Designing a nanobody against a SpoIIAA-like protein

The target is a SpoIIAA-like protein from Flavobacteriaceae: MQEQLDFCELDFYENYVICRINEGEEIDAKKNNLQTDAIIKHFKGKPFVYITHRVNSYSVDPKIYYDSSEIESLVGFAVVGNTYLAVSNAEIEKLFLKKPFEIFTELDEAVDWAHTILKSK

The starting nanobody, numbered sequentially along its chain: QVQLVETGGGLVQPGGSLKLSCAASGSISSFSYLGWYRQAPGKQRELVATMIDDIGPLSEDSVKGRFTISRDNAKNTVYLQMNSLKPEDTAVYYCNARPGMYSEEEYWGQGTQVTVSS

Backbone model:
Amino acid sequence: MQEQLDFCELDFYENYVICRINEGEEIDAKKNNLQTDAIIKHFKGKPFVYITHRVNSYSVDPKIYYDSSEIESLVGFAVVGNTYLAVSNAEIEKLFLKKPFEIFTELDEAVDWAHTILKSK
Amino acid sequence: QVQLVETGGGLVQPGGSLKLSCAASGSISSFSYLGWYRQAPGKQRELVATMIDDIGPLSEDSVKGRFTISRDNAKNTVYLQMNSLKPEDTAVYYCNARPGMYSEEEYWGQGTQVTVSS
């Protein structure tokens, strides 16, 4: 099931979501709250993994990851990207999130990881 | 254009301490992002510690509590204090600076070797 926000596309599965942020976006607390509200509403408090598929260039205020760390139902965070910037930026972002956080170059690797994380919950 | 030069590496026994310095050829006060990275033989370069303007210092989990990044804008120098060193900390350590965290413009030093051996 797919949901479109002004700044991203959300592709929902049974217990994980794939997000694609639009080119040139600057993700602040307001945009993050809109995205997380939609995601939490969809999963109805059930555990889920968030996968950001970095097909576009965008920036994130890293302080939003402190807020994301407080989401009890968020059990894993995956970044998928194959460019230097996508991977390099994700390494920095990882330092802010107090949840399992992994970086992959292929989307199917992240999906496999999501199933692994969710199986152990 | 800024040039970065790391110093302070060397051979140290397990449990020892080192303080790395990264001297900049120009002002670092305008760089929002400062980071220390390391590359062990046969491995990819990895982020070790960072500070971003009013956020940080932050350190990667394997070095948390042992390594601390700091800066002295008056001396245009970035530091990495390394305590309780372990053999797995053996690597070439690199300083990195960016105008902003997501800036494509970035500057790297040439690295300084740290070897932790009994």

All structures and binding effects here are computed predictions, not experimental measurements.

The first trial was Y33K + Y102I. In the binder's CDR1, Y33 lay against target I92, while Y102 in CDR3 touched target S59, V60 and N89 and hydrogen-bonded to E93 and the V60 backbone. With these substitutions, predicted affinity fell sharply. No reliable pose emerged, and either lost aromatic ring could have been responsible.

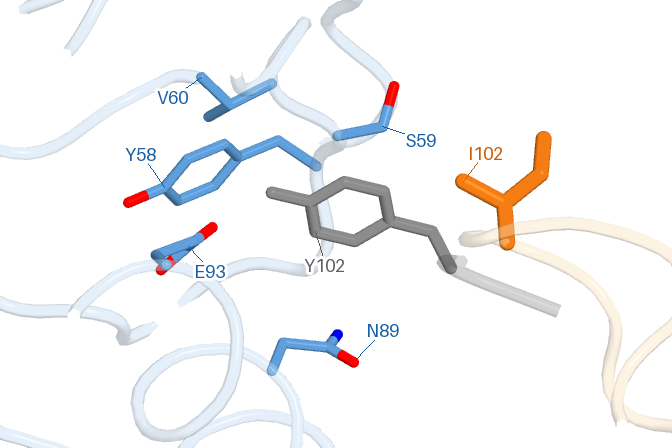
Y102I overlaid on the parent's pose near target V60, N89 and E93, with the old side chain gray, the new one orange and target residues blue. The close-ups each come from a single predicted structure, whose polar contacts are dashed; the description keeps to bonds found in a majority of the models.

Next came L34M + E106D. L34 in CDR1 had no lasting target contact, and E106 in CDR3 touched and hydrogen-bonded to target Y84. Against the parent, the variant tied on predicted affinity. D106 kept both interactions, so a shorter acid apparently sufficed. The parent was retained, as after every tie.

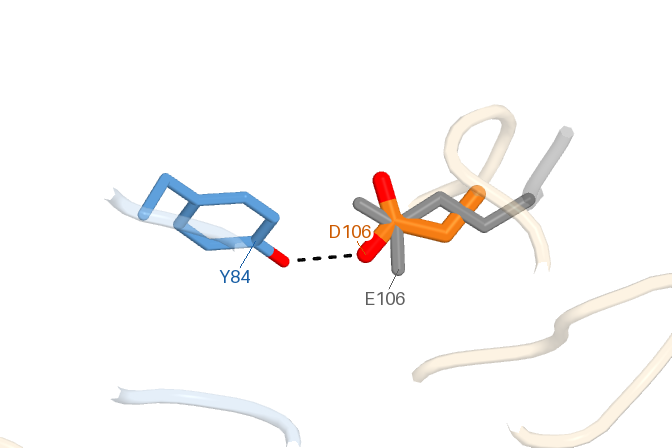
E106D beside target Y84.

E104M replaced a CDR3 glutamate resting against target L85. The variant was expected to bind on par with the parent. Methionine touched the same leucine, suggesting that charge mattered little there.

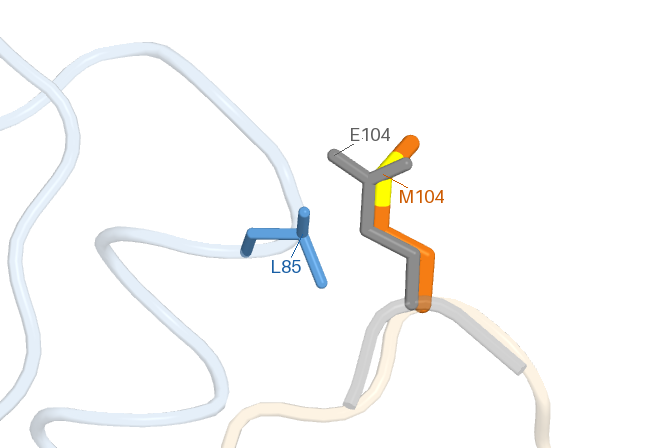
E104M beside target L85.

T50N + Y102F changed a CDR2 threonine that grazed target L95 and removed the hydroxyl from binder Y102. Predicted affinity was preserved. N50 stayed marginal, and F102 lost the hydrogen bonds but lay against target P62, N89, I92 and E93. The ring's packing may have mattered more than its hydroxyl.

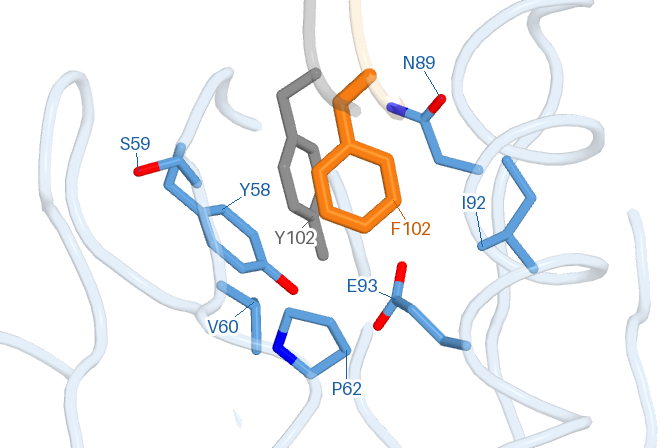
Y102F among target V60, P62, N89, I92 and E93.

T50G removed that threonine's side chain altogether, at the edge of target L95. This variant beat the parent on predicted affinity and took its place. Glycine still only grazed L95, so the contacts do not explain the gain.

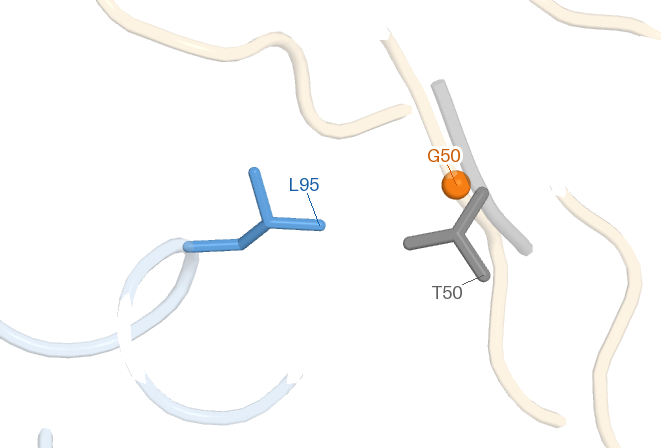
T50G near target L95.

S59N + Y102S altered the binder's S59, a CDR2 residue just within reach of target L95, and the tyrosine that bonded to target V60 and E93. The variant was expected to bind far more weakly than the parent. N59 remained peripheral, while S102 touched only the target's S59. Losing the ring was the likelier cause, since phenylalanine had been tolerated.

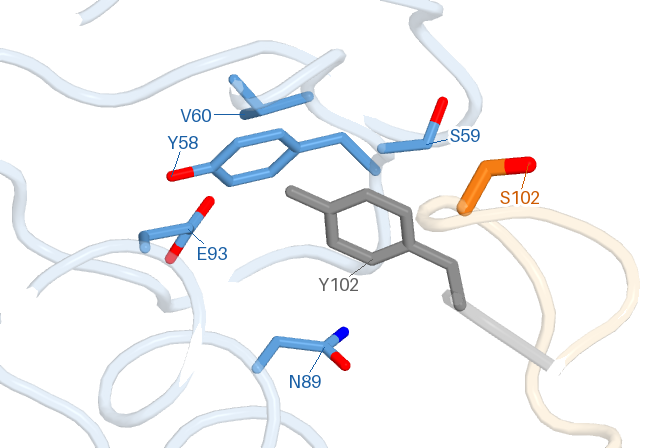
Y102S near target S59, V60, N89 and E93.

In I55V + R98I, the CDR2 isoleucine had touched target K63 and F96, and the CDR3 arginine had hydrogen-bonded to target S88 and N89. Predicted affinity climbed, and this became the parent. The pose shifted: V55 added target P62 and Y66, I98 rested against S88 and N89, and binder Y33 gained contact with N89 and a hydrogen bond to E93. Binder K64 also left the like-charged target K98. Shorter side chains may have let the binder settle better, though neither substitution was tested alone.

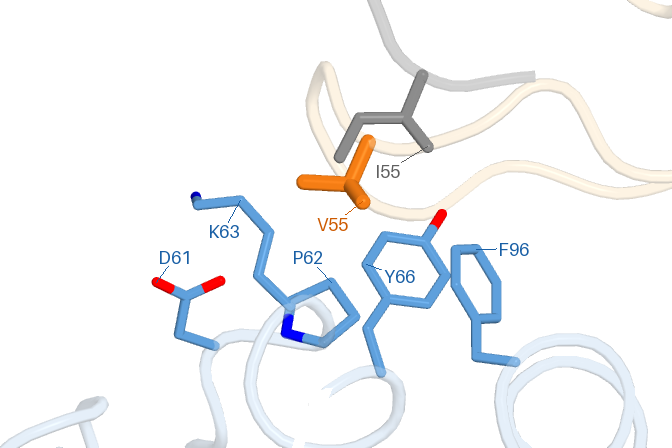
I55V among target P62, K63, Y66 and F96.

G100Y + E106D changed a CDR3 glycine that brushed target N89 and the glutamate that now lay against target L85. The variant lost to the parent on predicted affinity. Y100 found no stable contact, and D106 only skimmed target L85 and S88. E106D had been tolerated earlier, which cast suspicion on G100Y, although the pose had since moved.

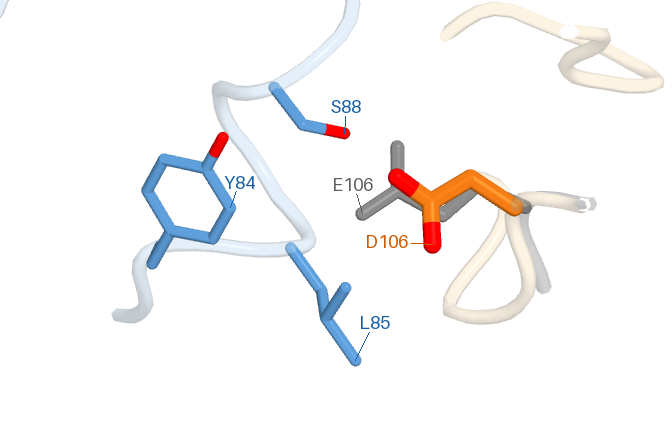
E106D near target Y84, L85 and S88.

L34M + G100Y paired the same glycine substitution with one at binder L34, now faintly touching target I92. Binding was expected to be much weaker than the parent's. The complex could not be modelled with confidence. G100Y was common to both setbacks, but L34M may have added to this one.

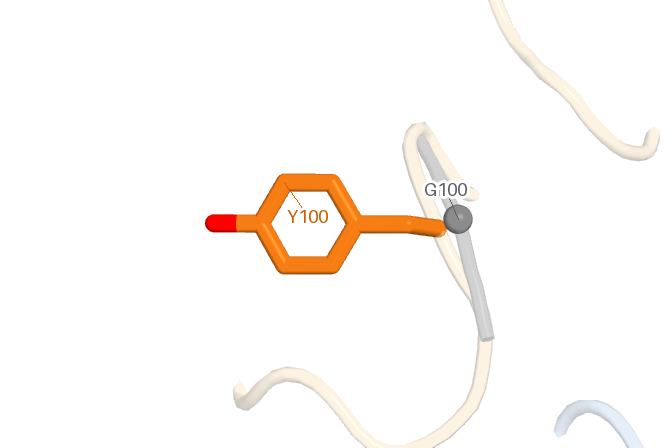
G100Y overlaid on the parent's pose, with no target residue close enough to draw.

Y33L replaced the CDR1 tyrosine that spanned target N89, I92 and E93. Predicted affinity dropped steeply. Leucine still touched N89 and I92 but lost E93, hydrogen bond included. A hydrophobic side chain alone seemed insufficient on this partly polar stretch of helix.

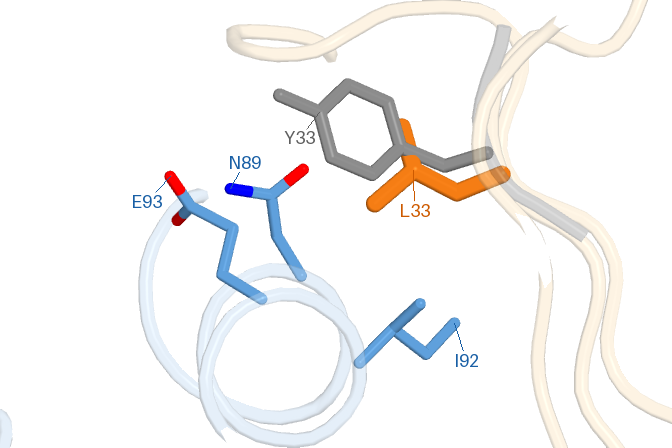
Y33L beside target N89, I92 and E93.

G100S added just a small side chain to the binder glycine near target N89. Against the parent, it lost heavily on predicted affinity. There was no dependable pose. Since both serine and tyrosine fared poorly, CDR3 may need a backbone shape here that glycine adopts most easily.

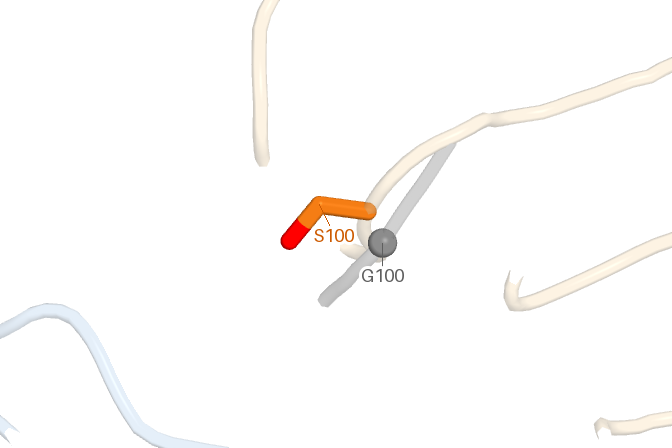
G100S overlaid on the parent's pose, with no target residue near enough to show.

L58F enlarged the CDR2 leucine nestled against target L95 and F96. The variant was expected to bind far more weakly than the parent. No convincing complex formed in the model, perhaps because a rigid ring could not fit where leucine had.

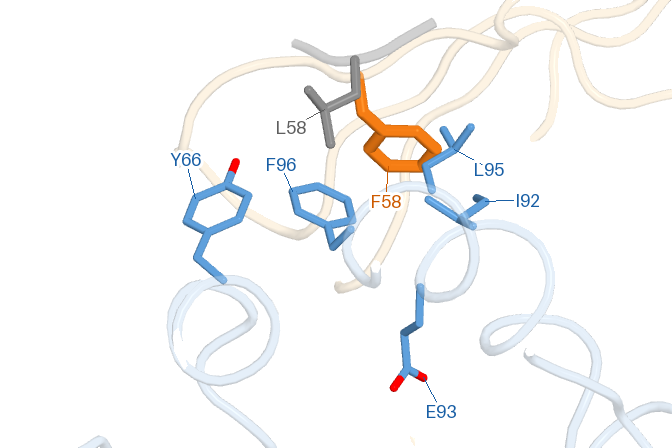
L58F overlaid on the parent's pose near target Y66, I92, L95 and F96.

V55A + S103D trimmed the binder valine touching target P62, K63, Y66 and F96, and changed a CDR3 serine that grazed target L85. Predicted affinity rose, making this the new parent. A55 kept P62 and F96, while D103 hydrogen-bonded to target S57 through both side chain and backbone. Binder Y102 also gained hydrogen bonds to target R54 and S57. A firmer hold on that loop plausibly helped, though the smaller residue at 55 may have contributed.

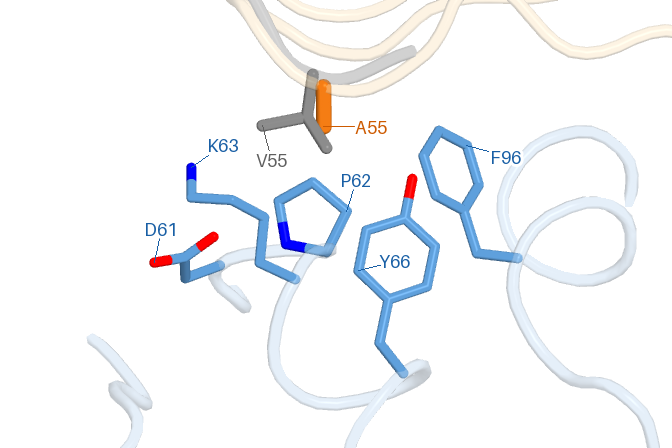
V55A near target P62, K63, Y66 and F96.

Y33R + A55E put charges in place of the binder tyrosine bonded to target E93 and the alanine against target P62 and F96. The variant fell far behind the parent on predicted affinity. Yet R33 formed a salt bridge with E93, and E55 hydrogen-bonded to target Y66. Meanwhile, position 33 lost target I92, and binder Y102 lost its backbone bonds to target S57 and A86. The new polar contacts probably could not repay those losses and the cost of shielding charges from water.

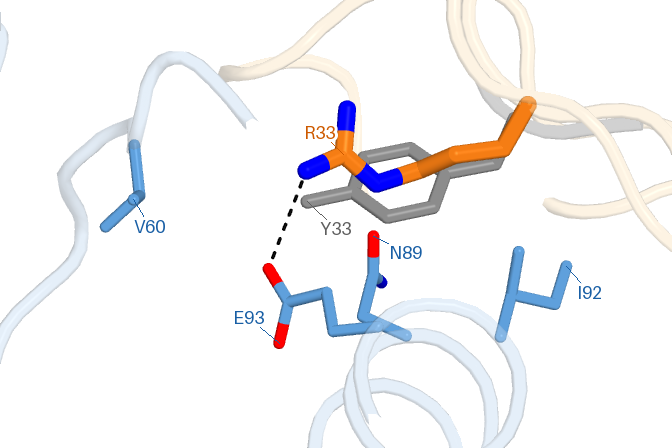
Y33R beside target N89, I92 and E93.

I98K + Y102N replaced the binder isoleucine against target S88 and N89, along with the tyrosine now reaching target R54, S57, Y58, V60, A86, N89 and E93. Binding was expected to be weaker than the parent's. K98 hydrogen-bonded to S88 and touched target I92, but N102 reached only target Y58 and S59, and binder Y33 lost N89 and E93. Asparagine was probably too small to fill in for the ring, though lysine may have shared the blame.

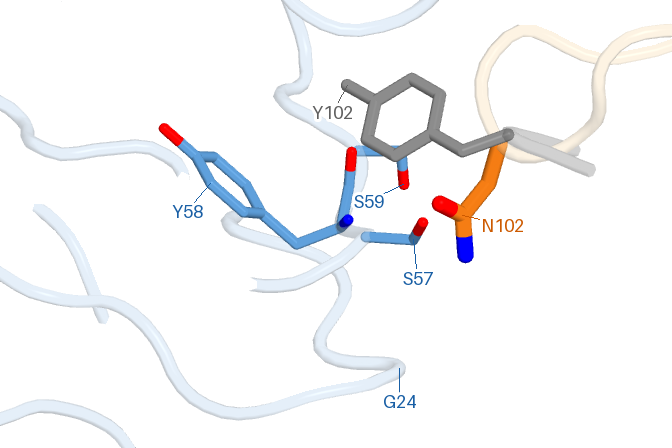
Y102N near target S57, Y58 and S59, with the parent overlaid on the variant's pose.

G50T + D103S restored two starting residues, replacing the binder glycine that skimmed target I92 and L95 and the aspartate bonded to target S57. Predicted affinity plunged. No trustworthy pose remained. This was consistent with the earlier gains, but it could not separate the two positions.

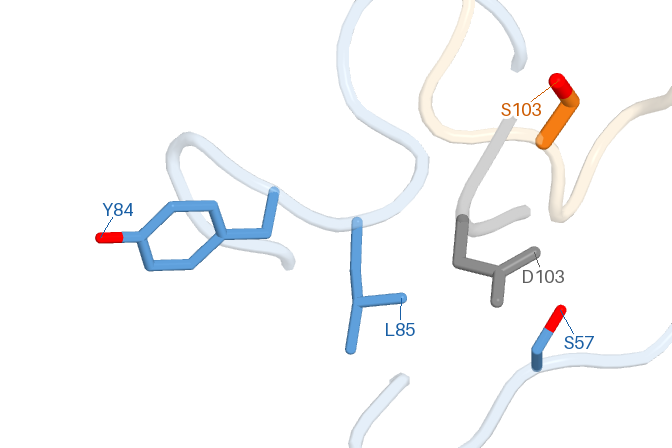
D103S overlaid on the parent's pose near target S57, Y84 and L85.

The best design was therefore the one produced by V55A + S103D. It carried T50G + I55A + R98I + S103D relative to the start, and was predicted to bind far better, with a confidently modelled interface.

Its sequence: QVQLVETGGGLVQPGGSLKLSCAASGSISSFSYLGWYRQAPGKQRELVAGMIDDAGPLSEDSVKGRFTISRDNAKNTVYLQMNSLKPEDTAVYYCNAIPGMYDEEEYWGQGTQVTVSS

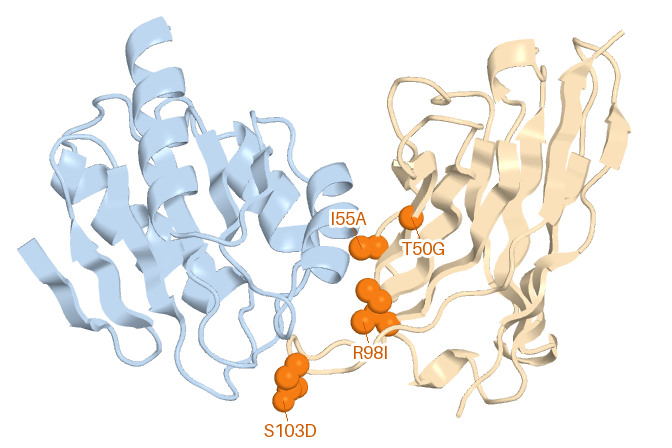
The final complex, with the target pale blue, the binder pale orange and side chains that differ from the start as orange spheres.

For this target, the predictions favor aromatic residues at binder positions 33 and 102. Y33 covers target N89, I92 and E93, while Y102 links that helix to the target loop from R54 to V60. Phenylalanine was tolerated at 102, though only tested in the earlier pose. Aspartate at 103 suits target S57, and binder D54 pairs with target K63.

The hydrophobic surface of target P62, I92, L95 and F96 is met by binder L47, I52, A55 and L58. The models favor modest nonpolar side chains there, isoleucine at 98, and glycine at 50 and 100. They argue against adding a side chain at 100, enlarging 58 to phenylalanine, giving up either aromatic ring, or trading close packing for charges at 33 and 55.